# Fitting a nanobody to response regulator MprA

This site on MprA, a response regulator from Tautonia, sets acidic loops beside a partly hydrophobic helix. A binder must cover nonpolar surface without stranding charged groups away from water or a partner.

Target sequence: MAPRLLIVEDDFTLSEVWRTVFSARGWEVSVASSVAEGLARLDPAPDYLILDLQLPDGAGEAVLRRVRDSGLKTRVAVTTGSDDASRLAALEPEALFRKPVDVVDVWRLGSLSEAG

Starting nanobody: QVQLVESGGGLVQAGGSLRLSCAASGRTSSINSIGWFRQAPGKERDIVAAIFRKDGMIYYADSVKGRFTISRDNAKNTVYLQMNSLKPEDTAVYYCNATLYNPVTDTYRGSWGQGTQVTVSS

In silico complex, binder last:
Amino acid sequence: MAPRLLIVEDDFTLSEVWRTVFSARGWEVSVASSVAEGLARLDPAPDYLILDLQLPDGAGEAVLRRVRDSGLKTRVAVTTGSDDASRLAALEPEALFRKPVDVVDVWRLGSLSEAG
Amino acid sequence: QVQLVESGGGLVQAGGSLRLSCAASGRTSSINSIGWFRQAPGKERDIVAAIFRKDGMIYYADSVKGRFTISRDNAKNTVYLQMNSLKPEDTAVYYCNATLYNPVTDTYRGSWGQGTQVTVSS
Repeated sequence: MAPRLLIVEDDFTLSEVWRTVFSARGWEVSVASSVAEGLARLDPAPDYLILDLQLPDGAGEAVLRRVRDSGLKTRVAVTTGSDDASRLAALEPEALFRKPVDVVDVWRLGSLSEAG
Repeated sequence: QVQLVESGGGLVQAGGSLRLSCAASGRTSSINSIGWFRQAPGKERDIVAAIFRKDGMIYYADSVKGRFTISRDNAKNTVYLQMNSLKPEDTAVYYCNATLYNPVTDTYRGSWGQGTQVTVSS
């Protein structure tokens, strides 16, 4: 089965680059630009989540908490502009990126899963 | 707060070249990226190329790689798309989009140009 990626990102150009790169590698990609859209797209459960923690309608960590509270095995990479690393560590993200995000850093997450 | 004006579109024969310009004005220091998108009739708007402020990262869609070149003139706040070896399937309205980063809220916002028509005849 194709791996499923959910992108929750309000930088439209960046999310479209990621969607195109991952789709070309055979992923099923969904894109959300808000917390509300991100929550709605957790069913079916994605295999990977790229999550912006600062979104127009609230804190993106609500999406990450829903993943953990629902027992989903989703691997999560977060992007953030804040330095609240200790609070984020309790949510156990696979990777953390400071904004503005480098396109190359994030797609390497998918490449690592291919190696495994 | 940021306005974008595209120019340079037109009618050209297959194999020809055009250069599109995306001139930005206003609070241009907030621009995080400029992307070129295109929309053919009845199709979704697709990314063509983008240039990012961080590290000057450049992205090209596979369909244009080797034929199109994105570049930036910071003094003029203008991003260019040089389109060579044009094909009929490149026919579309081309839009530029700026993503604007707000460091107070750490959120992004988009600003779109009005678009410029490119028509490639066979």

Every structure and every effect on binding described here comes from computation rather than measurement. Residues are numbered sequentially along each chain, not by an antibody scheme. Each mutant is built on and compared with the baseline, the best design so far.

## R53S + K54R + T99N

What follows from two CDR2 edits and one in CDR3? Predicted binding is reduced. Binder Thr99 rests against target Asp11 and Thr13, while binder Arg53 and Lys54 make little or no contact. The mutant cannot be placed reliably, so the cause is unclear.

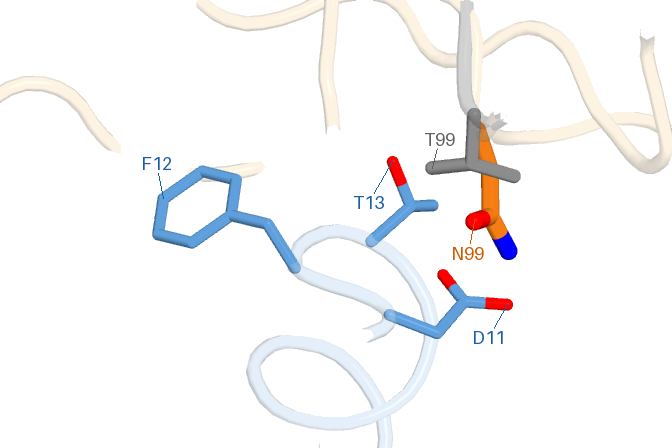
T99N overlaid on the baseline pose near target Asp11, Phe12 and Thr13, with the old side chain gray, the new one orange and target residues blue. Each close-up shows one of several predicted models, with close polar atoms joined by dashes; the description keeps to bonds found in a majority of the models.

## N32H + Y59F + Y101F + Y108R

Does replacing three tyrosines and a CDR1 asparagine matter? The set is predicted to be neutral. Binder Phe59 keeps the contacts with target Val17, Thr20 and Val21, and binder Arg108 keeps the backbone hydrogen bond to target Asp10, despite nearing the target's positive Lys99. His32 and Phe101 loosen the binder's hold on target Asp11 and Lys99, but new hydrogen bonds from binder Thr99 may compensate.

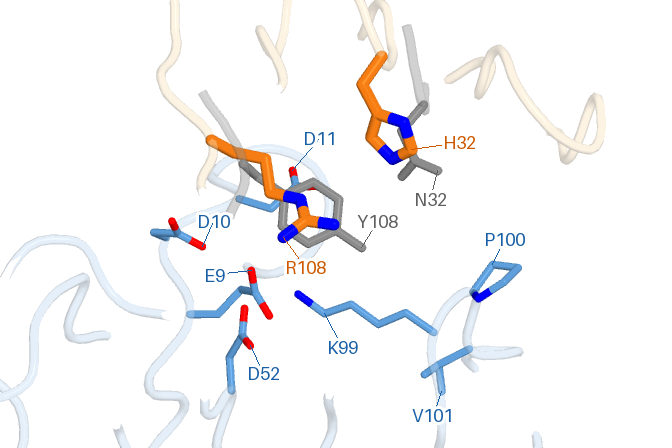
Y108R and N32H with target Asp10, Asp11 and Lys99.

## F52R + Y59F + T99E + Y101W

How do two new charges and two aromatic swaps fare? Predicted binding is essentially unchanged, though the pose differs. Binder residue 52 leaves the patch around target Leu14 for a salt bridge with target Glu16, and binder Glu99 pairs with target Arg19. Ion pairs may offset the lost packing.

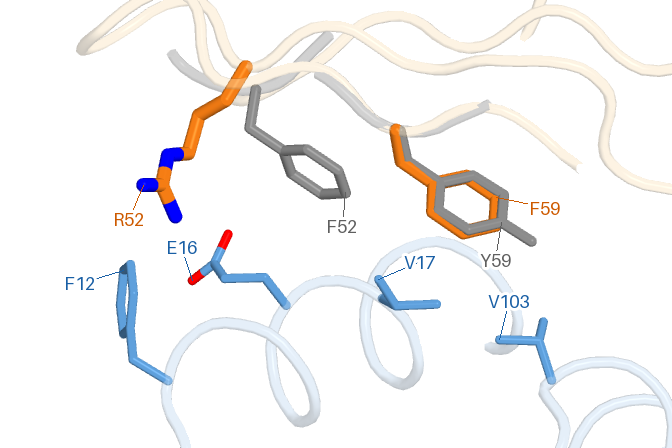
F52R and Y59F near target Phe12, Glu16, Val17 and Val103, with the old binder overlaid on the new pose.

## D55H + Y108K

What if CDR2 loses an acid and CDR3 gains a lysine? The mutant is a poorer predicted binder. No dependable pose emerges, but losing the binder's Tyr108 ring, which lies against target Asp10, Asp11 and Lys99, may outweigh any relief of repulsion between binder Asp55 and target Asp102.

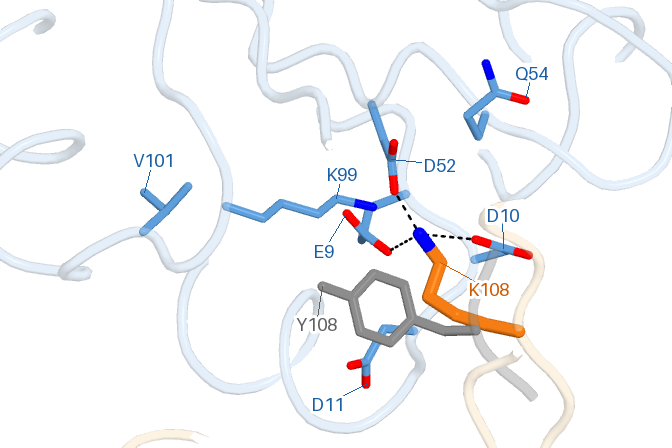
Y108K with target Asp10, Asp11 and Lys99.

## M57N + T99Y

How does a polar residue at 57 combine with a ring at 99? The pair is predicted to be strongly deleterious. Binder Met57 normally touches target Val104, and tyrosine may be too bulky where binder Thr99 meets target Asp11 and Thr13. The mutant's placement is too uncertain to tell.

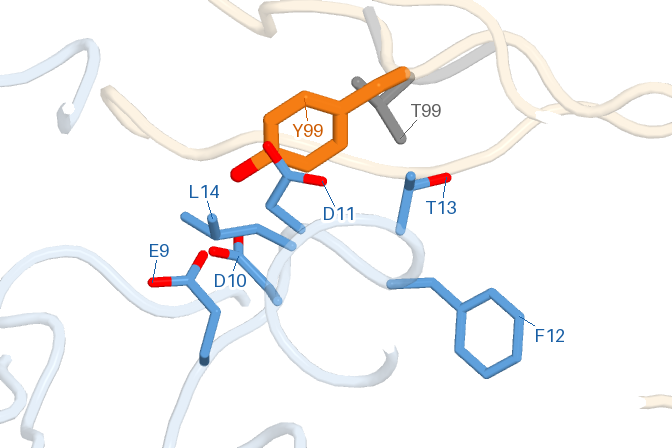
T99Y overlaid on the baseline pose near target Asp11, Phe12 and Thr13.

## A50V + T99L

What do larger aliphatic side chains do in CDR2 and CDR3? Predicted binding is sharply reduced, with no settled pose. Binder Ala50 and Thr99 both lie near target Thr13, so crowding of that polar residue is plausible.

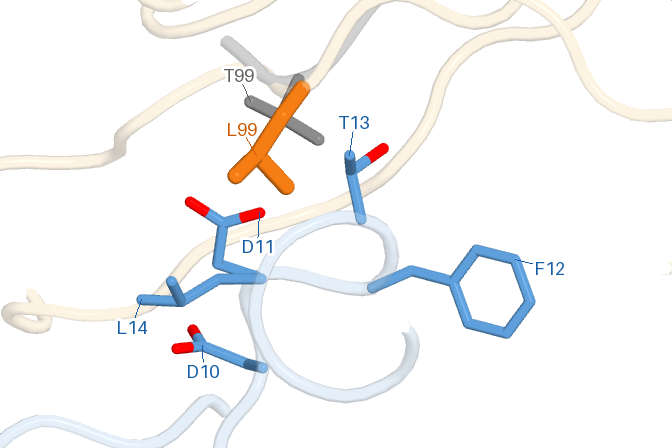
T99L overlaid on the baseline pose near target Asp11 and Thr13.

## Y59N + T99N + D106W + Y108R

What happens when four contact residues change together? A much poorer predicted binder results. The edits remove the binder's Tyr59 ring from the target helix and put a bulky indole where binder Asp106 meets target Gln54 and Gly81. Without a trustworthy pose, blame cannot be divided.

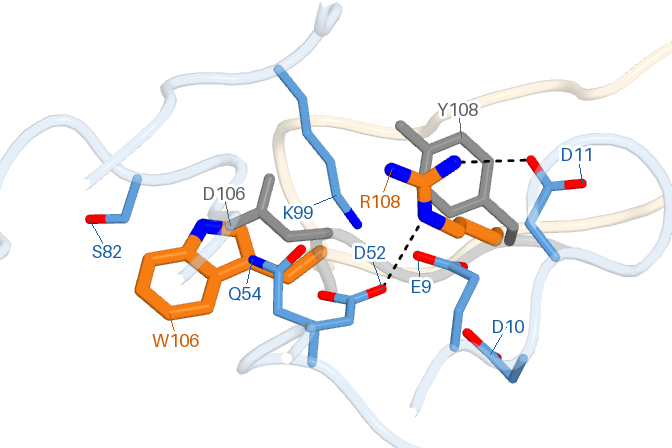
Y108R and D106W with target Asp10, Asp11, Gln54 and Lys99.

## F52M + Y101W

Can methionine and tryptophan stand in for two aromatic residues? The exchange is predicted to be neutral. In a different pose, binder Met52 lies against target Glu16 and Val17, while binder Trp101 lacks tyrosine's contact with target Lys99, suggesting that contact is dispensable.

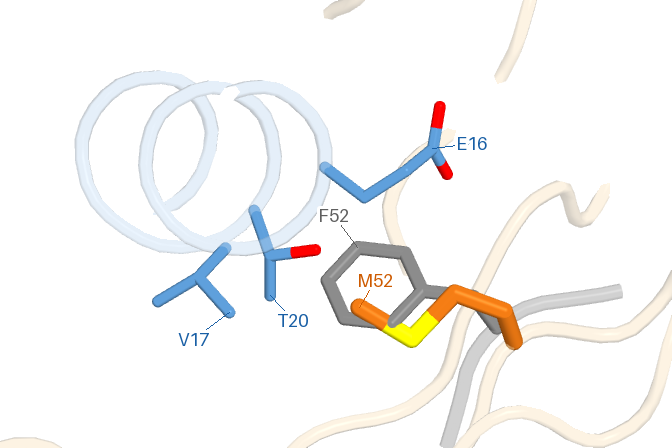
F52M near target Glu16, Val17 and Thr20, with the old binder overlaid on the new pose.

## Y59M + T99Y

What if tyrosine leaves position 59 and appears at 99? Predicted binding is greatly reduced. Methionine may cover target Val17, Thr20 and Val21 less well than a ring, and binder Tyr99 may again be too large, though no reliable pose confirms either idea.

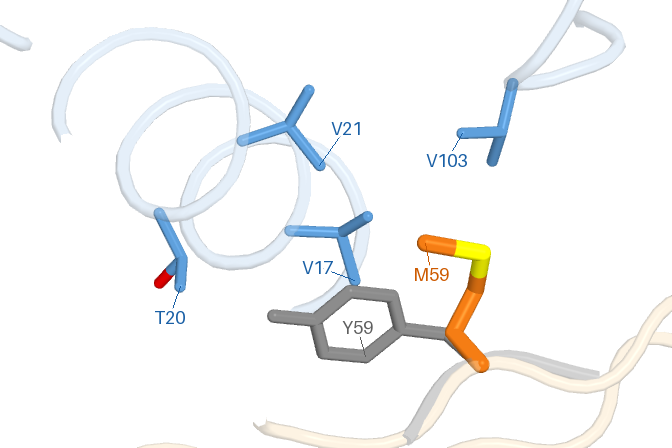
Y59M overlaid on the baseline pose near target Val17, Thr20 and Val21.

## F52K + D55S + Y108N

How do polar replacements for two rings and an acid perform? They are predicted to be highly deleterious, leaving the pose unresolved. The likely cost is lost packing, from binder Phe52 on target Leu14, Val17 and Val103 and from binder Tyr108 on the acidic loop.

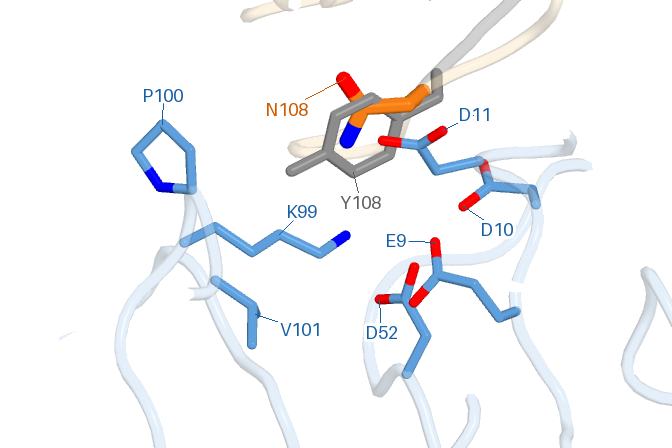
Y108N overlaid on the baseline pose near target Asp10, Asp11 and Lys99.

## G35K + K54M + Y101E + Y108W

What comes of rearranging charge and bulk across all three CDRs? This mutant is a far poorer predicted binder. Its pose is uncertain, but binder Gly35 just grazes target Thr13 and may leave no room for lysine. Binder Glu101 also adds negative charge near an acidic surface.

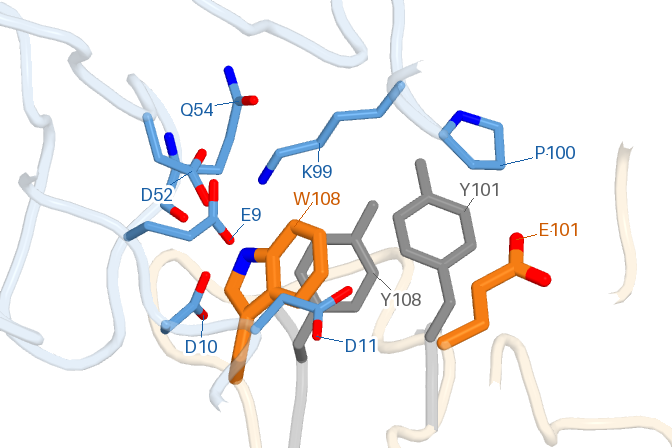
Y108W and Y101E overlaid on the baseline pose near target Asp10, Asp11 and Lys99.

## S33L + G35E + D55K + Y108K

What about enlarging two CDR1 residues while adding two lysines? Predicted binding falls steeply, and no clear pose remains. Binder Lys55 could in principle pair with target Asp102, but replacing the binder's small Ser33 and Gly35 may crowd target Thr13.

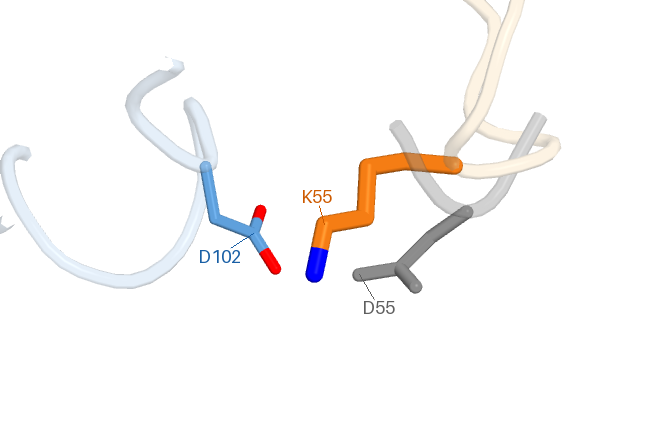
D55K overlaid on the baseline pose near target Asp102.

## N32K + T99I

Do lysine in CDR1 and isoleucine in CDR3 suit this site? Together they are predicted to be deleterious. Binder Asn32 hydrogen-bonds to target Asp11, and binder Thr99 offers a hydroxyl nearby. Losing these short polar groups may matter, although the mutant's contacts are unresolved.

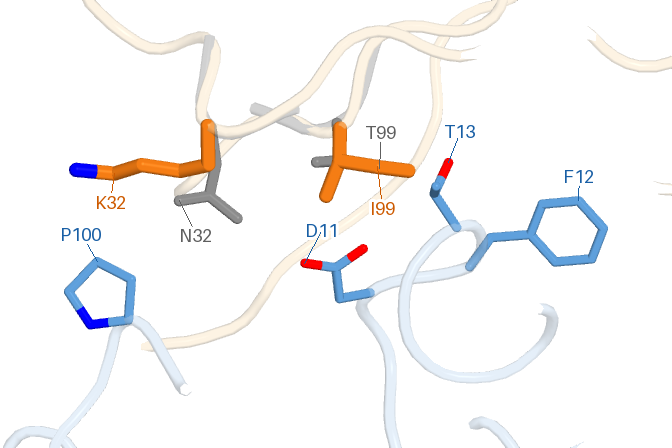
T99I and N32K overlaid on the baseline pose near target Asp11 and Thr13.

## D55L + G110H

What do leucine in CDR2 and histidine in CDR3 bring? Predicted binding is improved. Binder Leu55 touches target Pro100, whereas aspartate sat near the like charge of target Asp102. Binder His110 reaches target Phe12, which glycine did not. The hydrogen bond to target Thr13 passes from binder Asn97 to Ser33. Either edit could be responsible, and both enter the baseline.

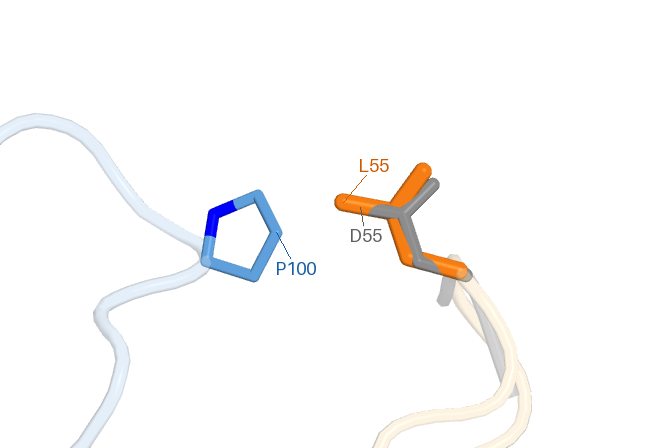
D55L near target Pro100, with the old binder overlaid on the new pose.

## S33T + F52I + T107R

How does this baseline respond to one edit in each CDR? The mutant is a better predicted binder, and all three edits carry forward. Binder Thr33 hydrogen-bonds to target Asp11 and rests on serine's former partner, target Thr13. Binder Ile52 keeps only the contact with target Leu14, and binder Arg107 merely brushes target Pro56. The pose shifts, taking binder Leu55 off target Pro100 and giving binder Lys54 salt bridges to target Glu9 and Asp52, which may explain the gain.

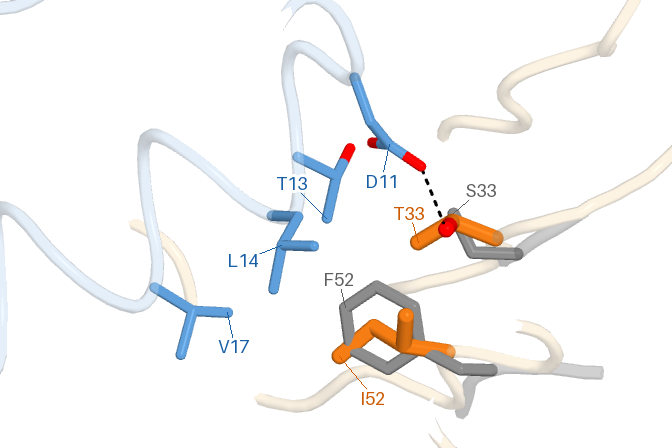
F52I and S33T near target Asp11, Thr13 and Leu14, with the old binder overlaid on the new pose.

## T99N + T105G

What happens when two CDR3 threonines become asparagine and glycine? The pair is predicted to be beneficial and joins the baseline. Binder Thr99 hydrogen-bonds to target Asp11, whereas asparagine bonds to target Thr13 and the Phe12 backbone, a good use of an amide at a helix's start. Binder residue 105 only skims target Pro56 either way. T99N also appears in two poorer mutants, so its context or companion edits seem to matter.

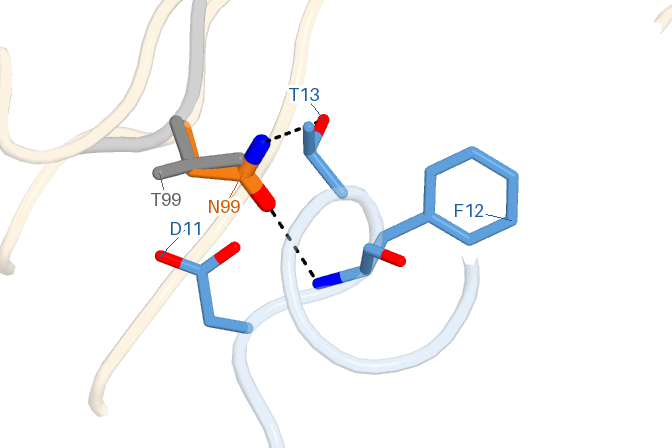
T99N with target Asp11, Phe12 and Thr13.

## I34R + K54R + L100Y + Y101R

What is the effect of three arginines and a tyrosine? Predicted binding is improved, and all four edits are kept. Binder Arg101 forms a salt bridge with target Asp10 and a hydrogen bond to the target's Gln54 backbone, where the baseline's tyrosine has no lasting contact. Binder Arg54 preserves lysine's salt bridges, while Arg34 and Tyr100 make no stable contact. Y101R is the likeliest contributor, though it is not tested alone.

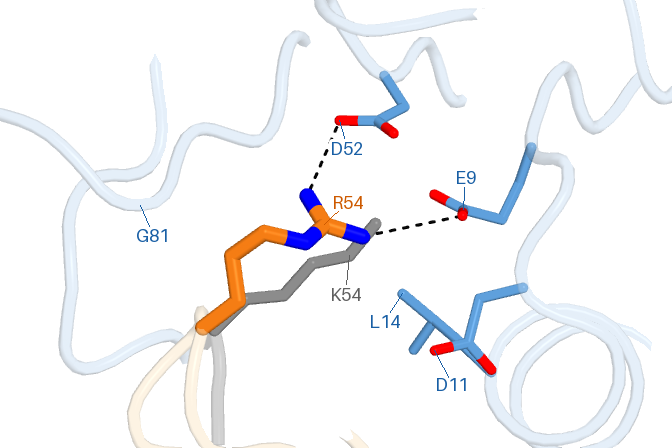
K54R with target Glu9 and Asp52.

## What this target wants from a binder

The best design is a far better predicted binder than the start and has a confidently modelled interface. It carries S33T + I34R + F52I + K54R + D55L + T99N + L100Y + Y101R + T105G + T107R + G110H.

Final sequence: QVQLVESGGGLVQAGGSLRLSCAASGRTSSINTRGWFRQAPGKERDIVAAIIRRLGMIYYADSVKGRFTISRDNAKNTVYLQMNSLKPEDTAVYYCNANYRNPVGDRYRHSWGQGTQVTVSS

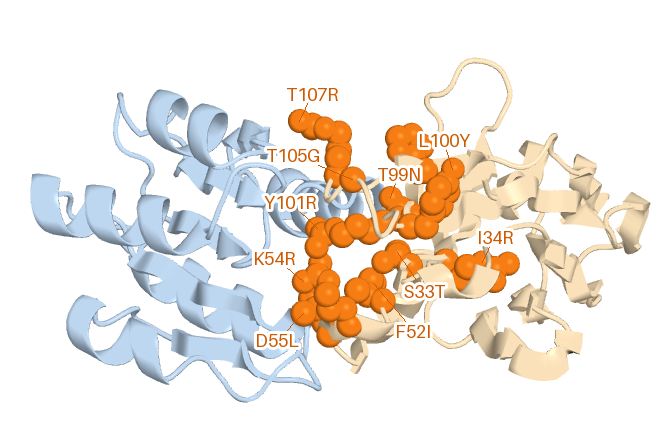
The final complex, with the target pale blue, the binder pale orange and side chains that differ from the start as orange spheres.

The predictions favor positive charge facing the acidic loops: binder Arg54 at target Glu9 and Asp52, and binder Arg101 at target Asp10. Around target Asp11 and Thr13, they favor compact hydrogen-bonding residues, namely binder Thr33, Asn97 and Asn99.

Elsewhere they mostly favor nonpolar cover. Binder Phe37, His110 and Trp112 surround target Phe12, and binder Ile52, Leu55 and Met57 together cover target Leu14, Trp18, Val101 and Val103. A ring at binder position 59 suits target Val17 and Val21, while binder Tyr108 lies along target Asp10 and Asp11.

The predictions argue against large or charged residues at binder position 35, bulky hydrophobic or aromatic ones at 99, and loss of the ring at 59. Because every mutant combines several edits, each of these preferences remains an inference.